Scientist: The target is a transcriptional regulator from an unclassified Oleiphilus, possibly just one domain of it: MSIEIPVYMMRRPETCRTLGKGRTAFYNDISKGLMTPGVAITSRTVAWPSDEVFAVMKARIAGKSEAELKELVQNLLERRELGEA

The starting nanobody, numbered sequentially along its chain, is: QVQLQESGGGLVQPGGSLRLSCAASGSISRYAAMGWYRQAPGKQREPVAISFPNGDTEYAEPVKGRFTISRDNAQNKVYLQMNSLKPEDTAVYYCWLYDYIFDTESWGQGTQVTVSS

Folding the sequences together gives this model.
Amino acid sequence: MSIEIPVYMMRRPETCRTLGKGRTAFYNDISKGLMTPGVAITSRTVAWPSDEVFAVMKARIAGKSEAELKELVQNLLERRELGEA
Amino acid sequence: QVQLQESGGGLVQPGGSLRLSCAASGSISRYAAMGWYRQAPGKQREPVAISFPNGDTEYAEPVKGRFTISRDNAQNKVYLQMNSLKPEDTAVYYCWLYDYIFDTESWGQGTQVTVSS
Repeated sequence: MSIEIPVYMMRRPETCRTLGKGRTAFYNDISKGLMTPGVAITSRTVAWPSDEVFAVMKARIAGKSEAELKELVQNLLERRELGEA
Repeated sequence: QVQLQESGGGLVQPGGSLRLSCAASGSISRYAAMGWYRQAPGKQREPVAISFPNGDTEYAEPVKGRFTISRDNAQNKVYLQMNSLKPEDTAVYYCWLYDYIFDTESWGQGTQVTVSS
């Protein structure tokens, strides 16, 4: 029996640690399209879906180029807009 | 490969308690979810409790407030404290691990929990 892989929401400090990035470098990556922007989970907090964080992390471990990372991020953002389950 | 070994199941009266344990061995990354699923006779396997890599937990509605998942990351163990047990909790309980780095899913062989007066 196959089950859906659970997605959990990661706050900025955990996301930065997972990606090996400092706060400034992390937000620079977002502005360059190398990382997805945070999702509001309350009026005061943003978080990143775990599947997106691990996708970017794995792409960086695999040595993907900046162009490939931007394409990955664009695909992740399109997935958000389509409301995929 | 990851191997999961459950223990702690048994027969208990309604209102009683049990504590399940699961030890994981093998190649496990820092980014693994661990948890418990159960399957009652004639029903599909369903999630009970999940502990995520960041320490967040998630519980199925029928067990909220009665069951508590906990985890020892140093020893790669996960536990399920089951209180206020009801006959409807009767099932085989399976330890489960998902490794987000390797994209691998692992299951234990299961341990029987029976709640009967």

Colleague: All structures and outcomes here are predictions, with no measured affinities behind them.

Scientist: In the binder's CDR2, Phe52 rests against the target's Pro6 and Tyr8. What does F52P do?

Colleague: It comes out far behind the starting design in the prediction, with no reliable docked position. Proline removes the aromatic face and constrains the backbone, and either could unsettle the fit.

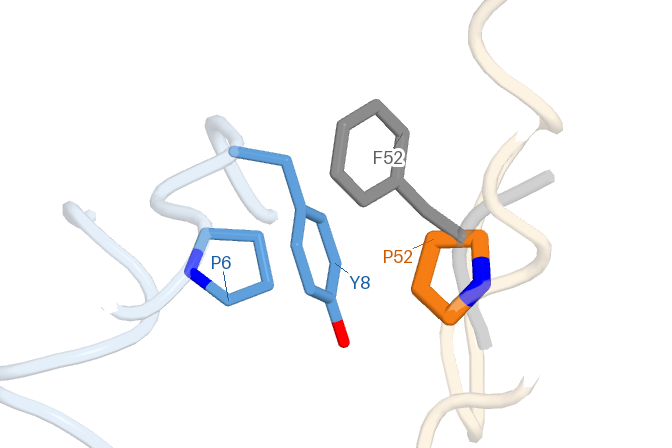
F52P beside the target's Pro6 and Tyr8, with the old side chain gray, the new one orange and target residues blue. Here and below, any dashes link polar atoms that lie close in one sampled model; the description keeps to bonds found in a majority of the models.

Scientist: What about Y98S with I101Q in CDR3? Tyr98 touches the target's Ile5, and Ile101 its Phe54 and Met57.

Colleague: The pair falls far behind in the prediction, and its placement is uncertain. Both edits put polar groups against greasy surfaces, but their effects can't be separated.

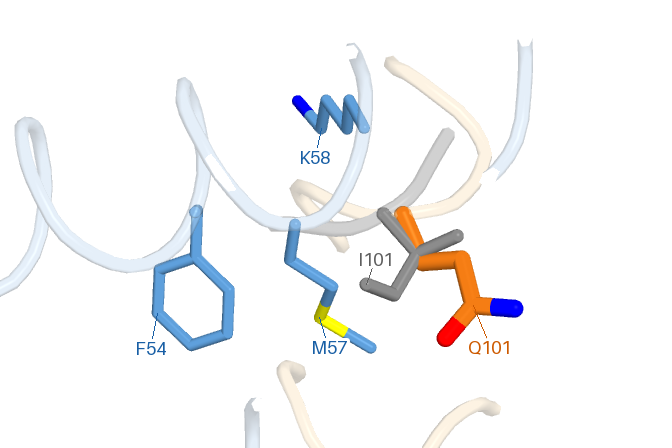
I101Q, overlaid on the earlier design's pose, with the target's Phe54, Met57 and Lys58.

Scientist: The binder's Asn54 lies against the target's Tyr8 and hydrogen-bonds to its Glu14. How does N54Y fare?

Colleague: Far behind in the prediction, with no trustworthy binding arrangement. A bulky ring probably can't reproduce the short amide's hydrogen bond in that space.

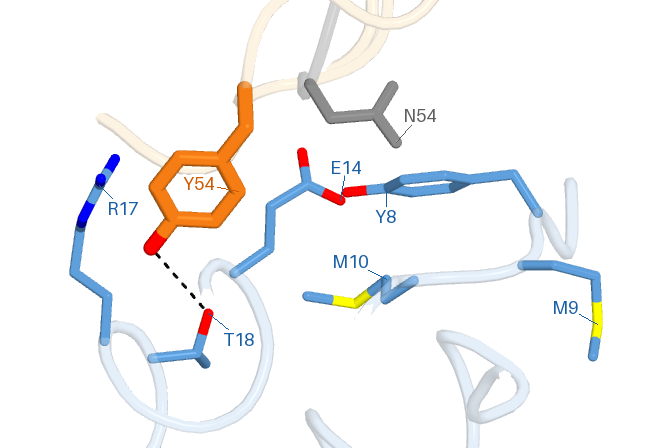
N54Y among target residues including Tyr8, Glu14 and Thr18.

Scientist: Suppose Y31R and Y98L go in together. Tyr31, in CDR1, meets the target's Thr18, Phe54 and Met57, while Tyr98 meets its Ile5.

Colleague: That variant comes out far behind in the prediction and doesn't dock convincingly. Arginine brings charge to a largely nonpolar patch, and leucine lacks tyrosine's broad face. Either could be responsible.

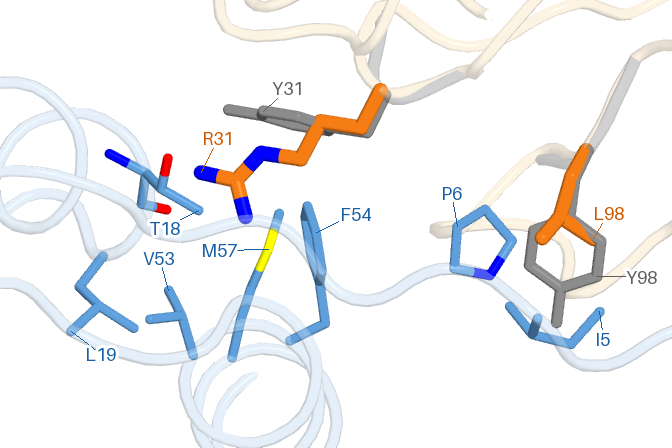
Y31R and Y98L, overlaid on the earlier design's pose, with target residues including Ile5, Thr18, Phe54 and Met57.

Scientist: And F52L with D103Y? Phe52 sits on the target's Pro6 and Tyr8, and Asp103 forms a salt bridge with its Lys58.

Colleague: The prediction puts it far behind, leaving the complex uncertain. An aromatic ring and a charge pair disappear together, so neither loss can be singled out.

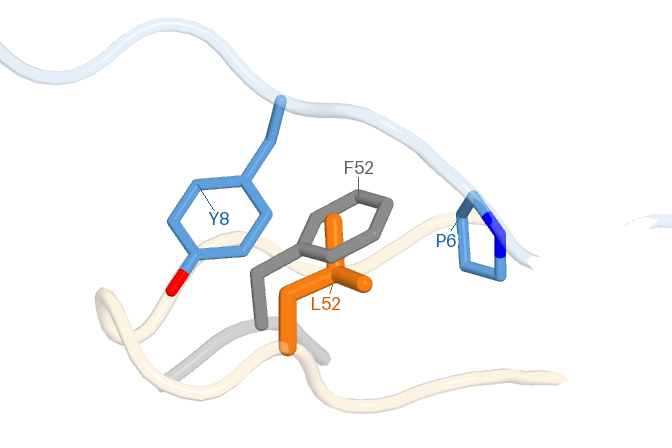
F52L beside the target's Pro6 and Tyr8.

Scientist: Asp56 in CDR2 only grazes the target's Met9. What happens with D56F?

Colleague: It comes out level in the prediction, so the starting design remains the incumbent. Phe56 finds no lasting partner, and the binder's Tyr31 loses the target's Met57. Position 56 seems too peripheral for a ring to help.

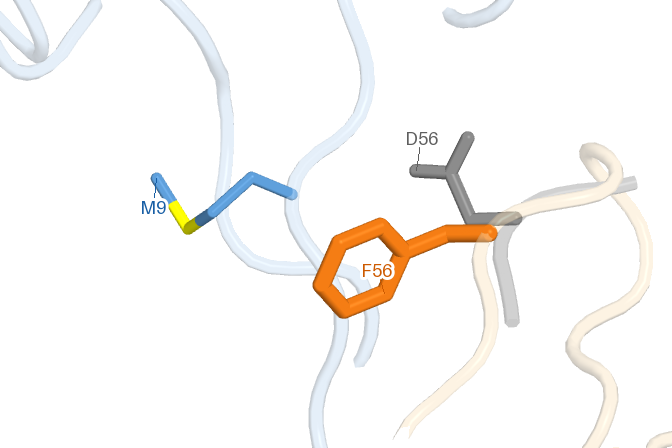
D56F near the target's Met9.

Scientist: Tyr100 in CDR3 contacts the target's Tyr8 and Phe54, hydrogen-bonds to the Pro6 backbone, and bonds to Lys58 through its own backbone. What about Y100W?

Colleague: The prediction is about even, and Tyr100 stays. Tryptophan loses the Pro6 bond, keeps the other partners and reaches the target's Ile5, Ser50 and Asp51. The binder's Tyr31 also loses the target's Thr18. Broader packing may offset those losses.

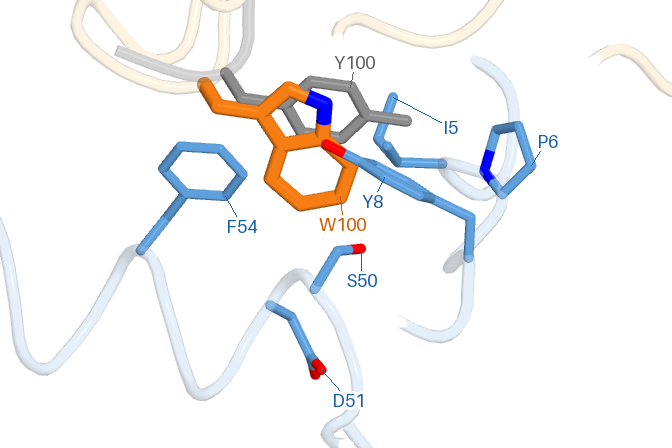
Y100W with the target's Ile5, Pro6, Tyr8, Ser50, Asp51 and Phe54.

Scientist: How does I101D do, replacing the isoleucine against the target's Phe54 and Met57?

Colleague: Level again in the prediction, and it isn't kept. Aspartate just brushes the target's Met57 and Lys58, while the binder's Tyr31 loses Met57. The nearby lysine's positive charge may compensate for reduced packing. This tolerance hints that Y98S hurt the earlier pair, though glutamine alone is untested.

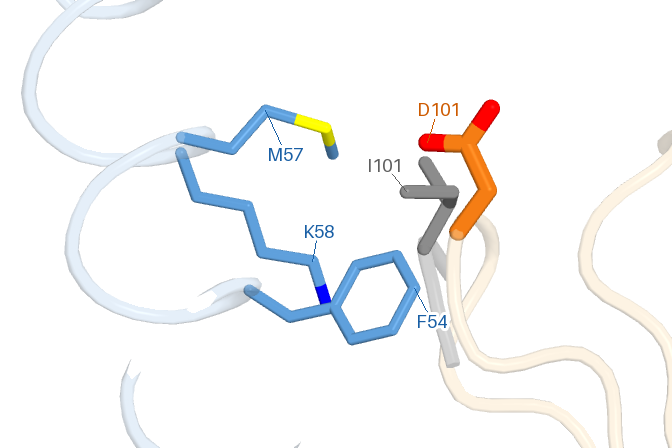
I101D near the target's Phe54, Met57 and Lys58.

Scientist: Take P53Y with W96L. The binder's Pro53 touches the target's Tyr8, and Trp96 spans its Ile3 and Pro6.

Colleague: Together they land far behind in the prediction, without a dependable pose. Losing proline could loosen CDR2, and leucine covers less surface than tryptophan, but the blame can't be assigned.

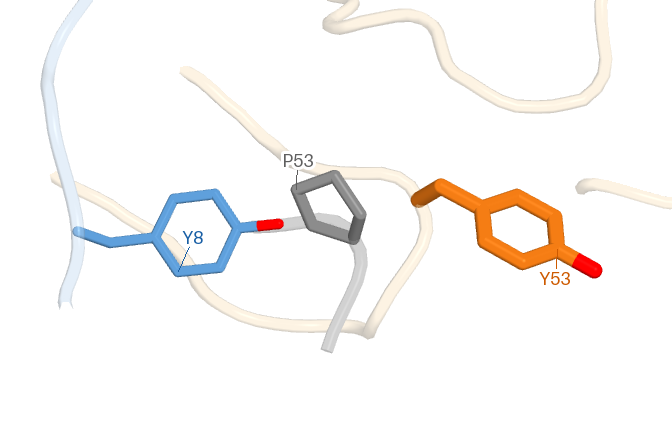
P53Y beside the target's Tyr8.

Scientist: What does Y100K do in place of the tyrosine that meets the target's Pro6, Tyr8, Phe54 and Lys58?

Colleague: It drops far behind in the prediction, with no clear docking. A flexible, charged chain probably suits those aromatic neighbors poorly, and the target's Lys58 may repel it.

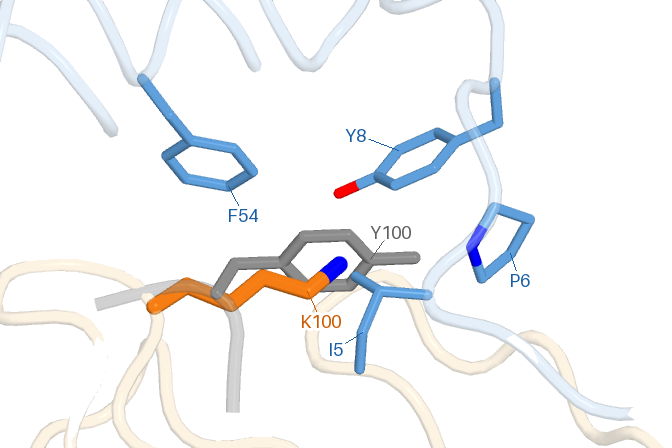
Y100K with the target's Ile5, Pro6, Tyr8 and Phe54.

Scientist: And Y100I, replacing that same ring against the target's Tyr8 and Phe54?

Colleague: Also far behind in the prediction, and just as hard to place. Hydrophobicity alone seems insufficient. Since tryptophan is tolerated, the site probably needs a large, flat ring.

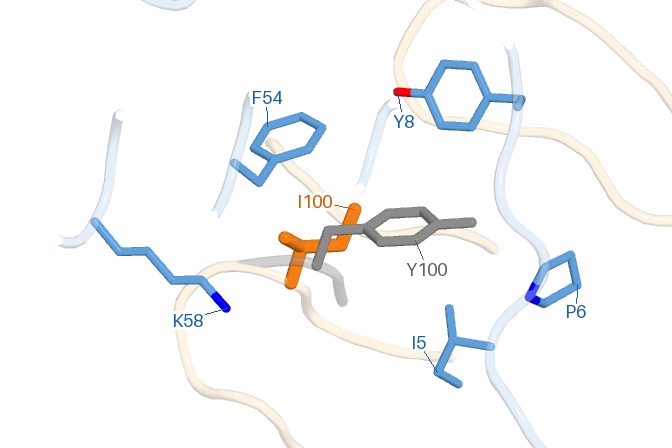
Y100I with the target's Ile5, Pro6, Tyr8, Phe54 and Lys58.

Scientist: Glu105 in CDR3 leans on the target's Ile3. How does E105Q compare?

Colleague: It comes out ahead in the prediction and becomes the incumbent. Gln105 only lightly touches the target's Ile3 and Ile5, so tighter packing is an unlikely explanation. A neutral amide may be easier to accommodate beside those nonpolar residues than a charge.

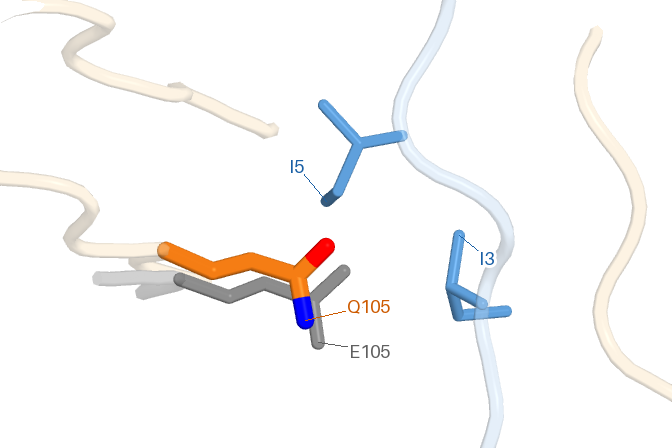
E105Q beside the target's Ile3 and Ile5.

Scientist: The binder's Glu58, in CDR2, has no consistent target partner. What does adding E58Q do?

Colleague: The variant ties with the incumbent in the prediction, so Glu58 stays. Glutamine merely skims the target's Val7, and charge appears to matter little at this edge.

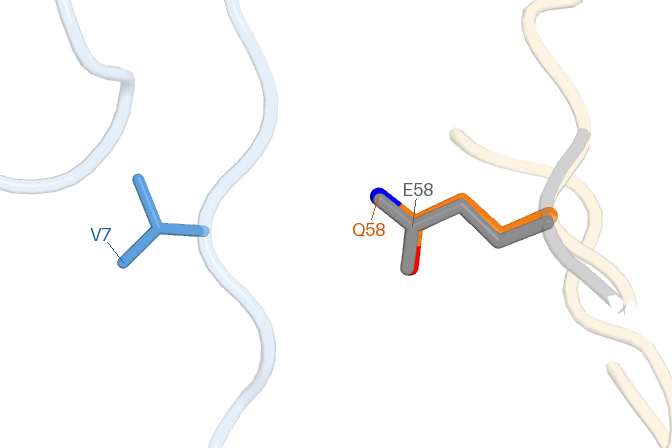
E58Q near the target's Val7.

Scientist: What about P53D, replacing the proline against the target's Tyr8?

Colleague: It comes out far behind in the prediction, its position on the target unresolved. This single edit implicates Pro53 itself, which probably both shapes the loop and offers the target's Tyr8 a compact nonpolar surface.

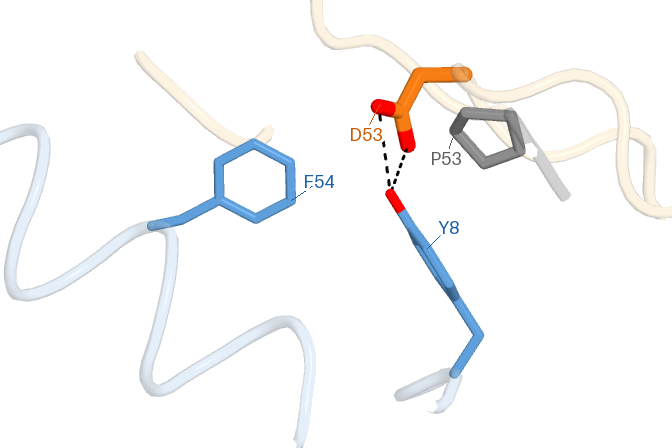
P53D with the target's Tyr8 and Phe54.

Scientist: Neither Arg30 in CDR1 nor Thr104 in CDR3 keeps in contact with the target. How do R30I and T104I do together?

Colleague: The pair comes out ahead in the prediction, and both edits join E105Q in the incumbent. Neither isoleucine holds a target contact, though the binder's Tyr100 now reaches the target's Ile5. A shift in loop shape is possible, but the contacts don't establish the cause or which edit matters.

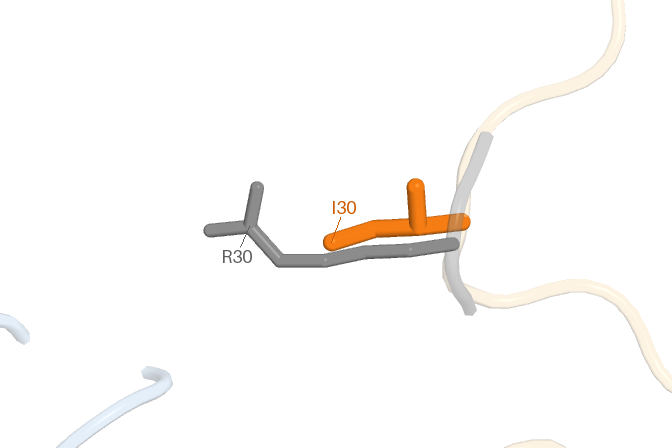
R30I, with no target residue close enough to be drawn.

Scientist: And I101L, at the isoleucine lying against the target's Phe54 and Met57?

Colleague: The prediction places it ahead, and it is kept. Leu101 retains the target's Met57 but gives up Phe54. Branching farther from the backbone may suit the loop, although the contacts alone don't explain the gain.

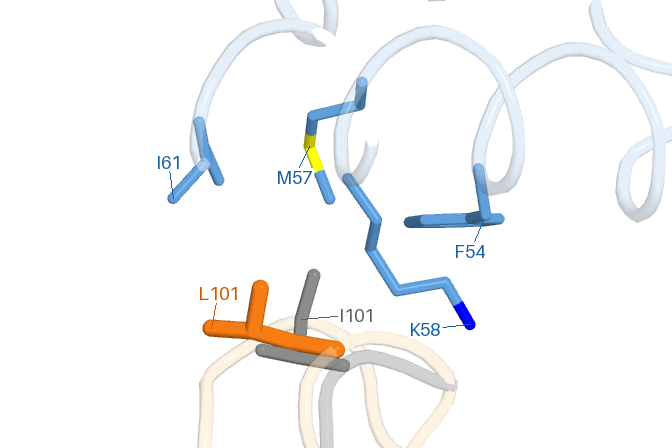
I101L with the target's Phe54, Met57, Lys58 and Ile61.

Scientist: Which design is best overall?

Colleague: The one carrying R30I, I101L, T104I and E105Q. It comes out far ahead of the start in the prediction, though confidence in its modelled interface is only moderate. Its sequence is: QVQLQESGGGLVQPGGSLRLSCAASGSISIYAAMGWYRQAPGKQREPVAISFPNGDTEYAEPVKGRFTISRDNAQNKVYLQMNSLKPEDTAVYYCWLYDYLFDIQSWGQGTQVTVSS

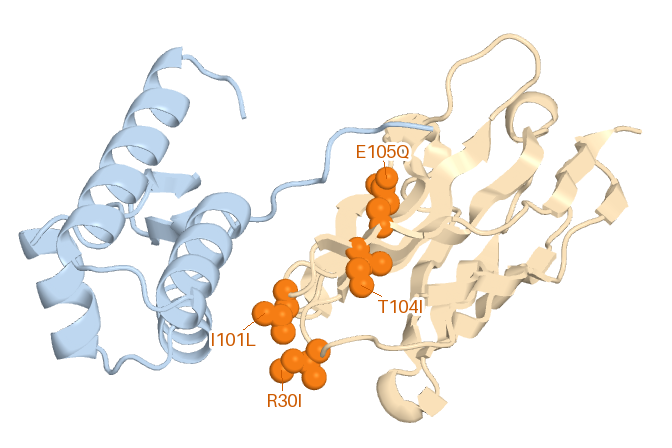
The whole final complex, with the target pale blue, the binder pale orange and the side chains that differ from the start as orange spheres.

Scientist: What does this target want from a binder?

Colleague: The predictions favor aromatic and nonpolar cover for its N-terminal stretch. The binder's Trp96, Tyr98, Phe52 and Pro53 line the target's Ile3, Ile5, Pro6 and Tyr8. Framework residues Tyr37 and Trp107 also meet Ile3, and Arg45 meets Met1. Binder position 100 needs a large aromatic to bridge the target's Tyr8 and Phe54, while Tyr31 covers the target's Thr18 and Phe54.

Around that core, they favor leucine at binder position 101 against the target's Met57, and neutral glutamine at 105 beside its Ile3. The best design also keeps Asn54 bonded to the target's Glu14 and Asp103 paired with its Lys58. Support for Tyr31, Trp96, Tyr98 and Asp103 comes only from their contacts and from paired edits, and the isoleucines at 30 and 104 are likewise supported only together.

In the binder, the predictions argue against proline at 52, aspartate at 53, a bulky ring at 54, and lysine or isoleucine at 100.